Substitutions in a minibinder against thioredoxin

The target is thioredoxin from Muribaculaceae: MTYDQEIRSSKVVLMEFYASWCPHCQRMMPVVAQVKELLDGRANVCQLDIDNNKEAADAADVRSIPSFLIYVDGEEAWRHTGEIDGEVLLSKIESFL

The starting binder, our first template, is: GESSTQAFERDFARFREIARRIAEKAEGRGVPELEELVFNPNVNKGEKYKALMKVASPEDKEELRAVFRAMAASYDVDFDEEEALINQ

Predicted structure:
């Protein structure tokens, strides 16, 4: 699925840009997994490794990792760079549902 | 200055060059699984780093660190090689 298809895959989409060699990103992996479980399909969660998704990272103007973006109806509505508390991230996603 | 695409391509090419050299040196020491892992496109770069660091010479380790520091700097990440080697 392409970047353009991913951001339109549900009304609300959480997209994370990360790298496997980034410790901050590694710490966020279990956090994002928990958020995905709690969302229970109400929003799609897409995690893109920048090593394999450079074009998507450029299209989203990602300049640091991890980065978290929320798309609503295919349009970026919010972003956060760096680690983020799972409860804060979940609450933000739910505010757009 | 250098575009983000040019930096990405340079760092990727440098990584492949160093990885090939490390894998070739290790082949003479009976580590055939390294080549399969390092050149497998489905293995992420962090796992490749861990595997390469286990067998690399001190000089090759330093070159590998330098490439990862450059990649990390491009994304505003302070590369901590000790954390990158820890099993997550």
């Amino acid at each position: 699925m392409t970047y353009d298809q991913e951001i339109r895959s549900s009304k609300v989409v959480l997209m994370e840009f990360y790298a496997s060699w980034c410790p901050h990103c590694q710490r966020m992996m279990p956090v994002v997994a928990q958020v995905k479980e709690l969302l229970d399909g109400r929003a799609n969660v897409c995690q893109l490794d920048i090593d394999n998704n450079k074009e998507a990272a450029d299209a989203a103007d990602v300049r640091s990792i991890p980065s978290f973006l929320i798309y609503v109806d295919g349009e970026e509505a919010w972003r956060h760079t760096g680690e983020i508390d799972g409860e804060v991230l979940l609450s933000k996603i739910e505010s757009f549902l | 200055g250098e575009s983000s695409t040019q930096a990405f391509e340079r760092d990727f090419a440098r990584f492949r060059e160093i990885a090939r050299r490390i894998a070739e040196k290790a082949e003479g020491r009976g580590v055939p699984e390294l080549e399969e892992l390092v050149f497998n496109p489905n293995v992420n770069k962090g796992e490749k780093y861990k595997a390469l660091m286990k067998v690399a010479s001190p000089e090759d380790k330093e070159e590998l660190r330098a490439v990862f520091r450059a990649m990390a700097a491009s994304y505003d990440v302070d590369f901590d090689e000790e954390e990158a080697l820890i099993n997550q």

All structures and binding effects described here are computed predictions, not measurements.

The modeled complex suggests that changing binder lysine 45 to glycine loosens binding. In the template, Lys45 of helix 3 lies against target Trp21, forms a salt bridge with target Asp51 and hydrogen bonds through its backbone to target Ser20. Glycine can supply neither the packing nor the charge, which probably explains why the mutant has no reliable placement on the target.

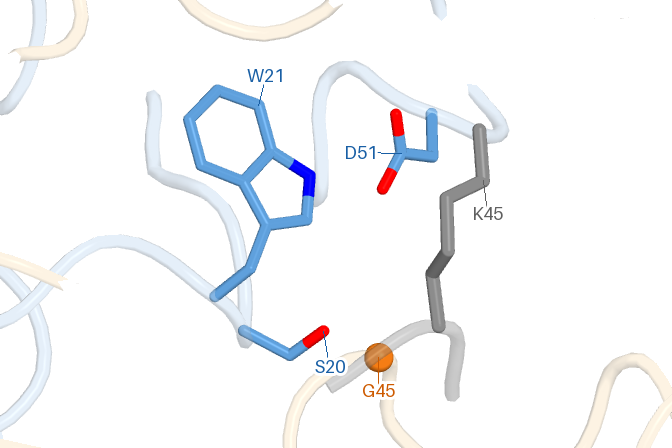
Lysine 45 to glycine near target Ser20, Trp21 and Asp51, with the old side chain gray, the new one orange and target residues blue. Dashes in these pictures mark polar contacts in a single prediction; the discussion ignores those that don't recur across predictions.

For glutamine 88 to asparagine, the prediction is that mutant and template bind about equally well. The binder's terminal residue goes from having no lasting contact to hydrogen bonding with target Gln26. A bond at a flexible chain end may be worth little, and Gln88 stays.

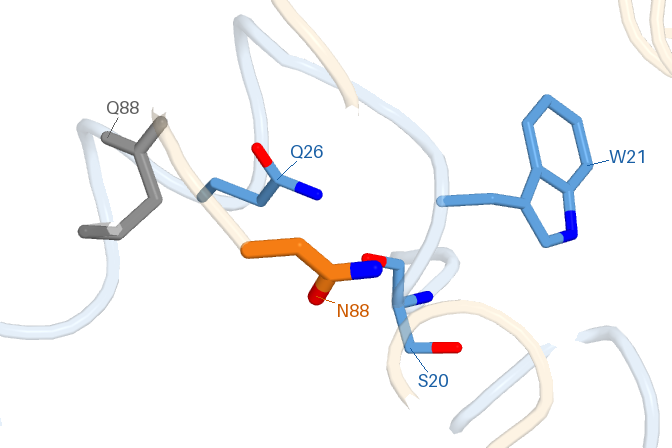
Glutamine 88 to asparagine, with target Ser20, Trp21 and Gln26.

With glycine 46 to alanine and aspartate 76 to asparagine, the binder is predicted to bind less tightly. Gly46 in helix 3 makes a backbone hydrogen bond to target Ser20, while the loop residue Asp76 only grazes target Arg63 and Ser64. The mutant cannot be placed with confidence. Losing a negative charge near that arginine may matter, but the two substitutions cannot be separated.

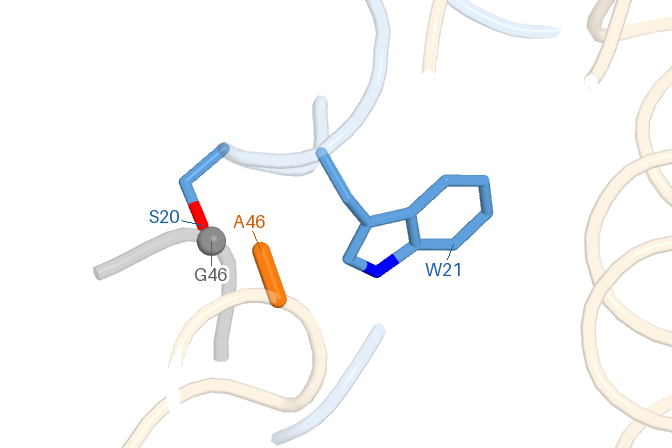
Glycine 46 to alanine, beside target Ser20 and Trp21.

Change aspartate 76 to serine and glutamate 83 to leucine, and the computed hold on the target is far looser. Asp76 sits at the rim of the interface and Glu83, in helix 5, has no stable partner. Both substitutions remove negative charge, but the contacts do not explain so large a loss.

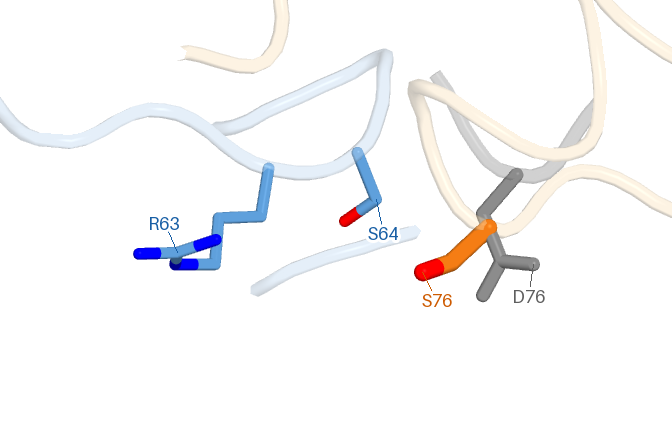
Aspartate 76 to serine, beside target Arg63 and Ser64.

Modeling suggests that lysine 45 to glycine with tyrosine 75 to glutamate greatly loosens binding. Tyr75, in helix 4, rests against target Ile50, Val62, Ser64 and Ile65, hydrogen bonds to target Lys54 and pairs its backbone with that of Ile65. A carboxylate should suit this largely nonpolar patch poorly, and with the Lys45 side chain also gone, no convincing complex emerges.

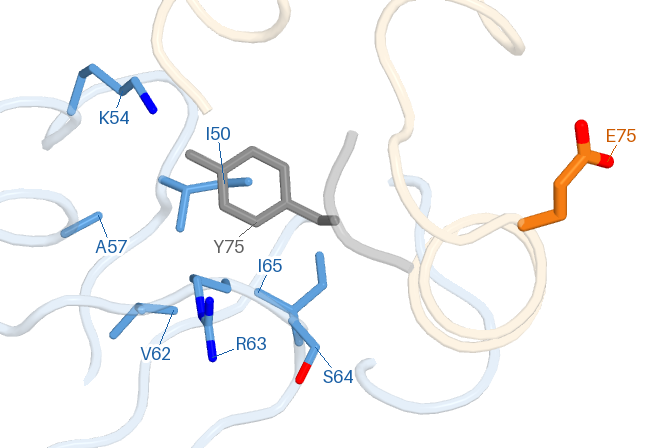
Tyrosine 75 to glutamate, among target Ile50, Lys54, Val62 and Ile65.

The mutant combining lysine 45 to aspartate with tyrosine 75 to glutamate is predicted to bind far more weakly than the template. Again the ring is lost and the binding mode is uncertain. Aspartate would also face target Asp51, presumably turning an attraction into a repulsion.

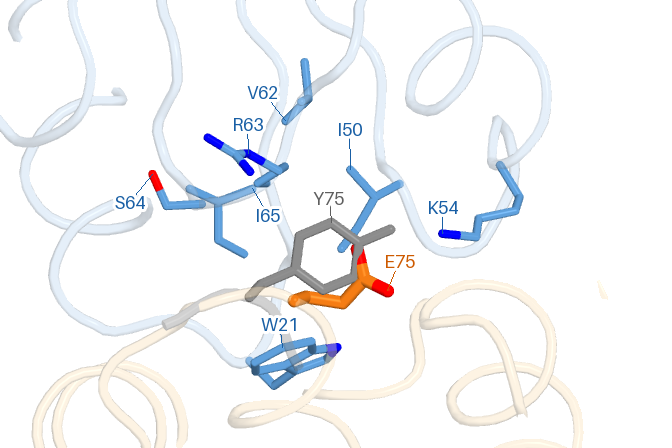
Tyrosine 75 to glutamate, with target Trp21, Ile50, Val62 and Ile65.

With phenylalanine 8 to tryptophan and phenylalanine 12 to glutamine, both in helix 1, the binder appears in the model to bind much more tightly. Phe8 touches target Asp51 and Lys54, and the larger indole keeps both while reaching target Ile50. Phe12 has no lasting contact, whereas Gln12 brushes Asp51. Binder Phe79 also comes against target Trp21. Broader packing and a more polar neighbor for the aspartate could both help. This mutant becomes the template.

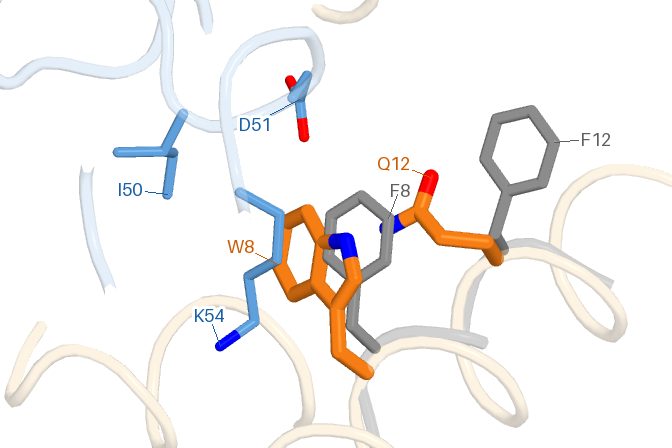
Phenylalanine 8 to tryptophan and phenylalanine 12 to glutamine, with target Ile50, Asp51 and Lys54.

Change phenylalanine 68 to tryptophan and tyrosine 75 to threonine, and the predicted hold is far looser. Phe68 in helix 4 leans on target Trp21, where a larger ring may not fit. Threonine, meanwhile, is probably too short to span target Ile50, Val62 and Ile65 as tyrosine does. The mutant finds no well-defined position.

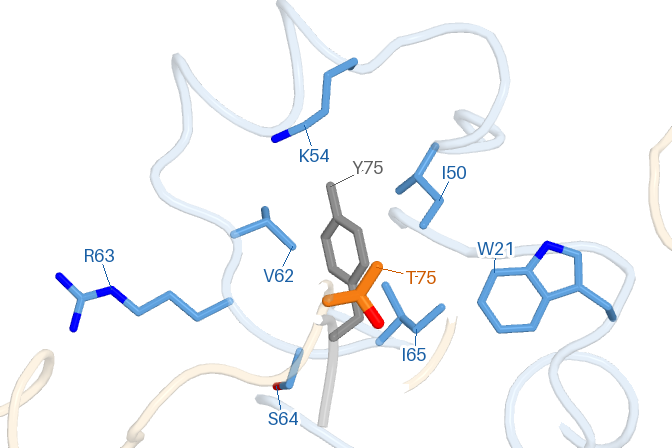
Tyrosine 75 to threonine, among target Ile50, Val62, Ser64 and Ile65.

The calculation suggests that lysine 45 to leucine with alanine 72 to tryptophan sharply loosens binding. Both template residues touch target Trp21, with Ala72 approaching from helix 4. Leucine gives up the positive charge beside target Asp51, and an indole in place of a methyl could crowd the site, though there is no dependable complex to show it.

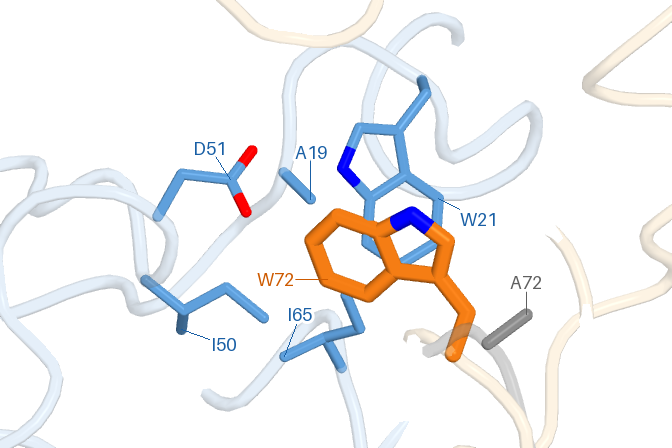
Alanine 72 to tryptophan, near target Trp21, Ile50 and Ile65.

For aspartate 76 to tryptophan with glutamate 83 to tryptophan, predicted binding is far weaker than the template's. In this template Asp76 rests on target Ser64, and Glu83 lies against target Pro23 while forming a salt bridge with target Arg27. The mutant does not dock convincingly, perhaps because it loses that ion pair and puts bulky rings at a polar rim.

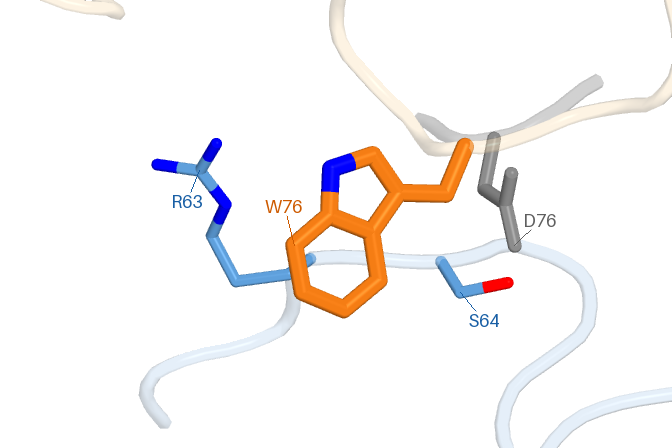
Aspartate 76 to tryptophan, beside target Arg63 and Ser64.

With aspartate 76 to tyrosine and glutamate 83 to tryptophan, the binder is expected to bind much less tightly. A smaller, more polar ring beside target Ser64 still yields no settled complex. The salt bridge to target Arg27 is again impossible, and because both mutants share Trp83, neither tells us what an aromatic at 76 would do alone.

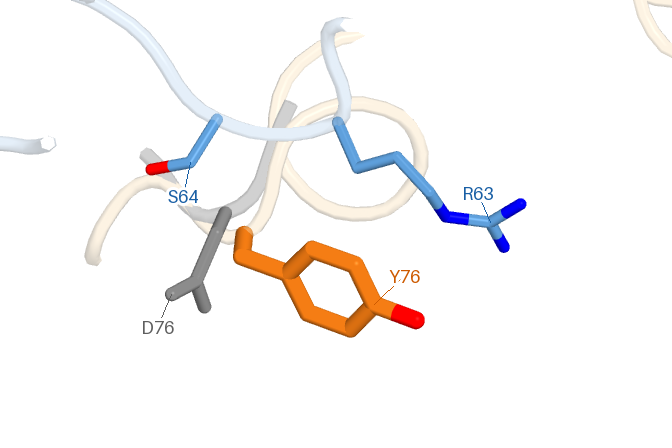
Aspartate 76 to tyrosine, beside target Arg63 and Ser64.

Change lysine 45 to arginine and tyrosine 75 to histidine, and the modeled grip is far looser. Arginine retains the charge near target Asp51, but histidine is smaller and more polar than tyrosine and would likely cover target Ile50, Val62 and Ile65 less well. That makes position 75 the likelier cause, although the mutant's own contacts are too uncertain to read.

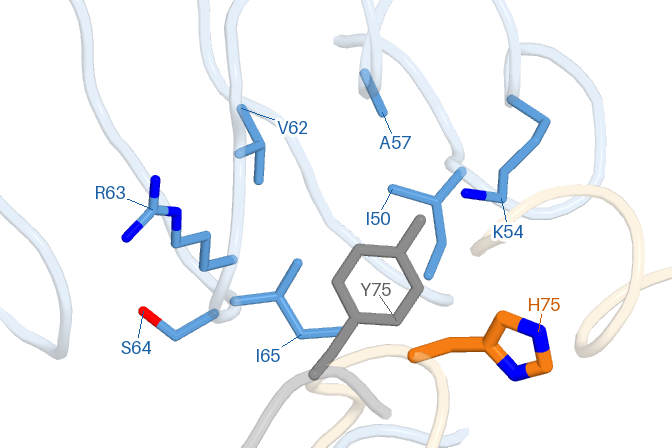
Tyrosine 75 to histidine, among target Ile50, Lys54, Val62 and Ile65.

Modeling suggests that phenylalanine 68 to lysine with tyrosine 75 to leucine greatly weakens binding. Helix 4 loses both the ring against target Trp21 and the ring over target Ile50 and Ile65, and no clear binding mode remains. Leucine is nonpolar but lacks tyrosine's reach, and lysine may bring a charge into a sheltered spot.

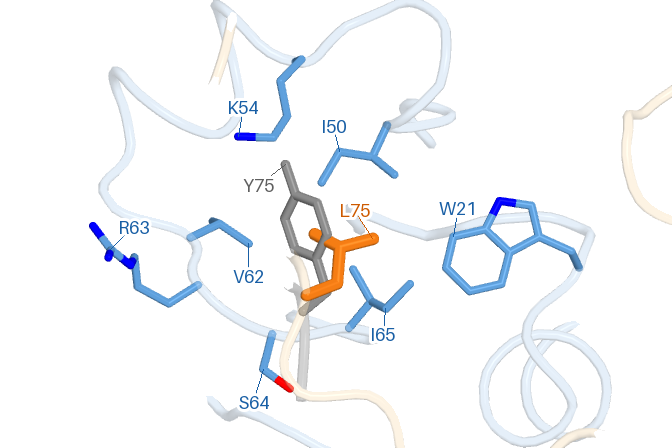
Tyrosine 75 to leucine, with target Trp21, Ile50, Val62 and Ile65.

The mutant with lysine 45 to arginine and aspartate 76 to asparagine is predicted to bind more weakly than the template. Arg45 keeps lysine's contacts with target Ser20, Trp21 and Asp51 and adds a salt bridge to Asp51 that this template lacks. Asn76, however, only skims target Arg63 and Ser64, where aspartate rests on the serine. Binder Val77 leaves target Cys22, and binder Glu83 leaves target Pro23 and Arg27. New contacts from binder Glu82 and Leu85 to Pro23, and from Glu82 to target His24, apparently do not compensate.

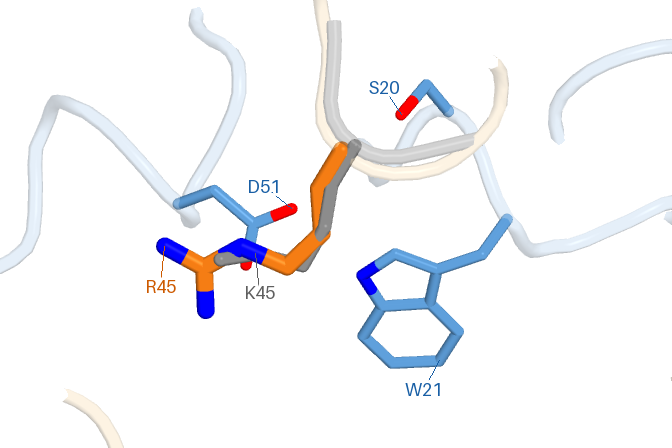
Lysine 45 to arginine, with target Ser20, Trp21 and Asp51.

With threonine 5 to lysine and lysine 45 to tyrosine, the binder is computed to bind much less tightly. Thr5 in helix 1 just reaches target Asp58, a plausible partner for lysine. Tyrosine at 45, though, replaces a flexible cation against target Trp21 and Asp51 with a rigid neutral ring, which may be why the mutant has no reliable placement.

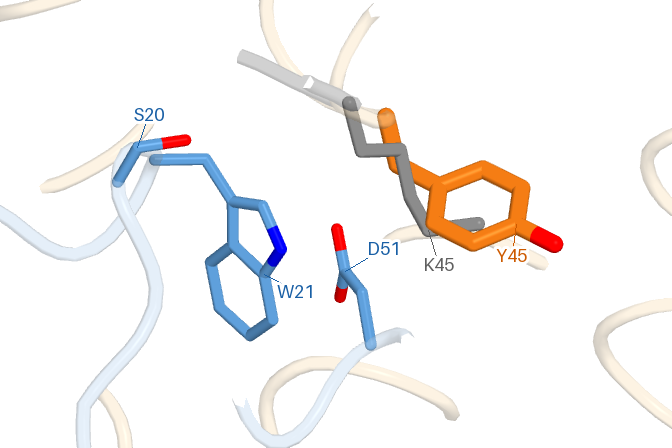
Lysine 45 to tyrosine, with target Ser20, Trp21 and Asp51.

Change glycine 46 to asparagine and phenylalanine 68 to methionine, and the predicted hold is tighter. Asn46 keeps the backbone hydrogen bond to target Ser20 and adds packing against Ser20 and target Trp21, while Met68 takes over phenylalanine's contact with that indole. Binder Val77 joins the packing on Trp21 as binder Met71 leaves it, and binder Thr5 and Gln12 gain hydrogen bonds to target Asp58 and Asp51, respectively. Together the substitutions seem to seat the binder better, and both enter the template.

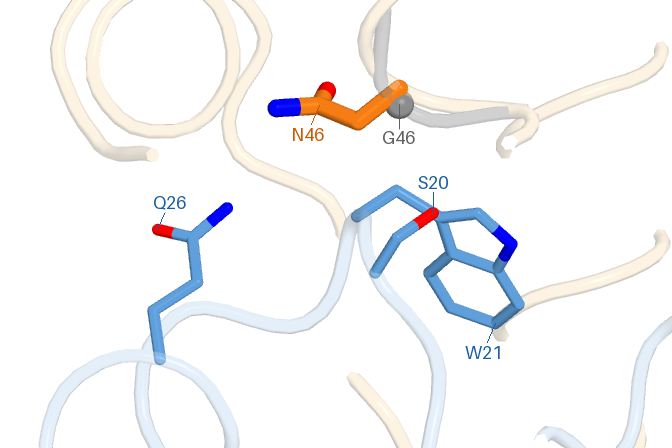
Glycine 46 to asparagine, with target Ser20, Trp21 and Gln26.

The modeled complex suggests that asparagine 46 to aspartate loosens binding. Asp46 keeps the contacts with target Ser20 and Trp21 and even adds a hydrogen bond to the serine, while binder Lys45 regains its salt bridge with target Asp51. The contacts therefore do not explain the loss. Stripping water from a carboxylate may cost more than these bonds return.

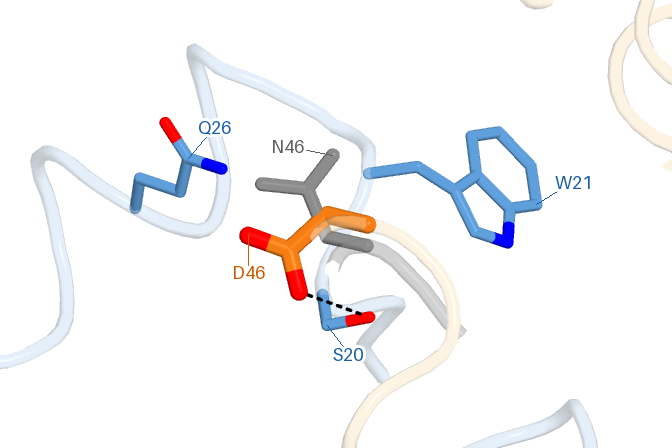
Asparagine 46 to aspartate, with target Ser20, Trp21 and Gln26.

For glutamate 82 to isoleucine, the prediction is tighter binding than the template's. Glu82 in helix 5 has no persistent contact, whereas isoleucine settles against target Trp21 and Pro23, whose rings should suit a branched hydrocarbon. Around it, binder Met71 returns to Trp21 as binder Ala72 eases away, and binder Asp76 and Glu81 meet target Ser64 and Pro23, respectively. The substitution is kept.

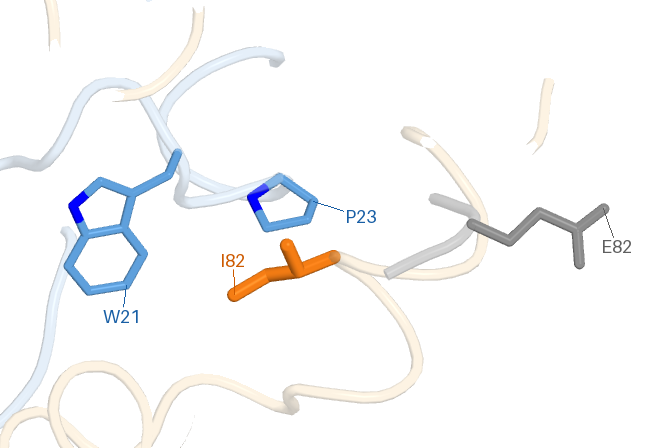
Glutamate 82 to isoleucine, with target Trp21 and Pro23.

With threonine 5 to glutamine and alanine 72 to leucine, the binder is predicted to bind far less tightly. In the template Thr5 hydrogen bonds to target Asp58, and Ala72 lies just within reach of target Trp21. The mutant gives no trustworthy complex. Glutamine may misplace the hydrogen bond, and leucine, like tryptophan earlier, may be too large for position 72.

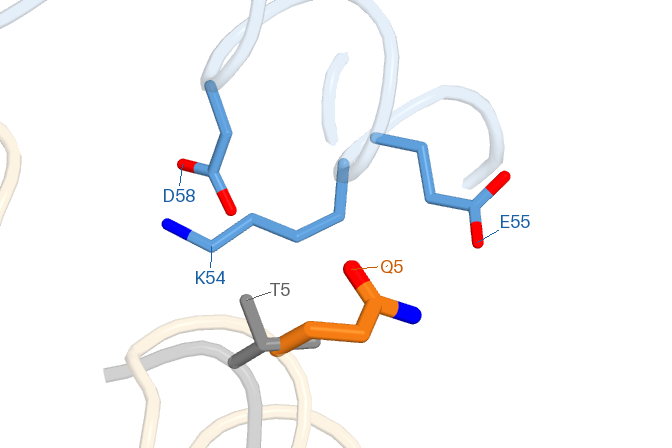
Threonine 5 to glutamine, near target Lys54, Glu55 and Asp58.

The best design overall carries Trp8, Gln12, Asn46, Met68 and Ile82. It is predicted to bind far more tightly than the start, with a confidently modeled interface, and its sequence is: GESSTQAWERDQARFREIARRIAEKAEGRGVPELEELVFNPNVNKNEKYKALMKVASPEDKEELRAVMRAMAASYDVDFDEIEALINQ

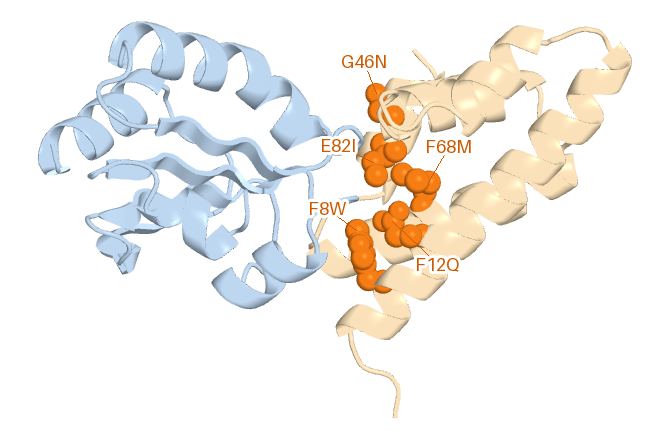
The final complex, with the target pale blue, the binder pale orange and side chains that differ from the start as orange spheres.

The predictions favor a binder that surrounds target Trp21 and the neighboring Pro23 with nonpolar surface. Binder Met68, Met71, Val77 and Ile82 gather around the indole, and Glu81, Ile82 and Leu85 cover the proline, with the benefit of Ile82 seen in isolation. Binder positions 45 and 46 hold target Ser20 through their backbones. At 45 the models prefer lysine, which can lie along Trp21 with its charge near target Asp51, and at 46 they prefer neutral asparagine to aspartate.

The other favored anchor is aromatic. Binder Tyr75 covers target Ile50, Val62 and Ile65, with hydrogen bonds to the Ile65 backbone and to target Lys54, and binder Trp8 meets Ile50 and Lys54 from helix 1. Beside it, the neutral polar binder residues Thr5 and Gln12 pair with target Asp58 and Asp51.

The predictions argue against removing the Lys45 side chain or putting a negative charge at 46. They also disfavor replacing Tyr75, enlarging Ala72 and giving up the acids at 76 and 83, although those cautions rest on paired substitutions, in which either partner may be responsible.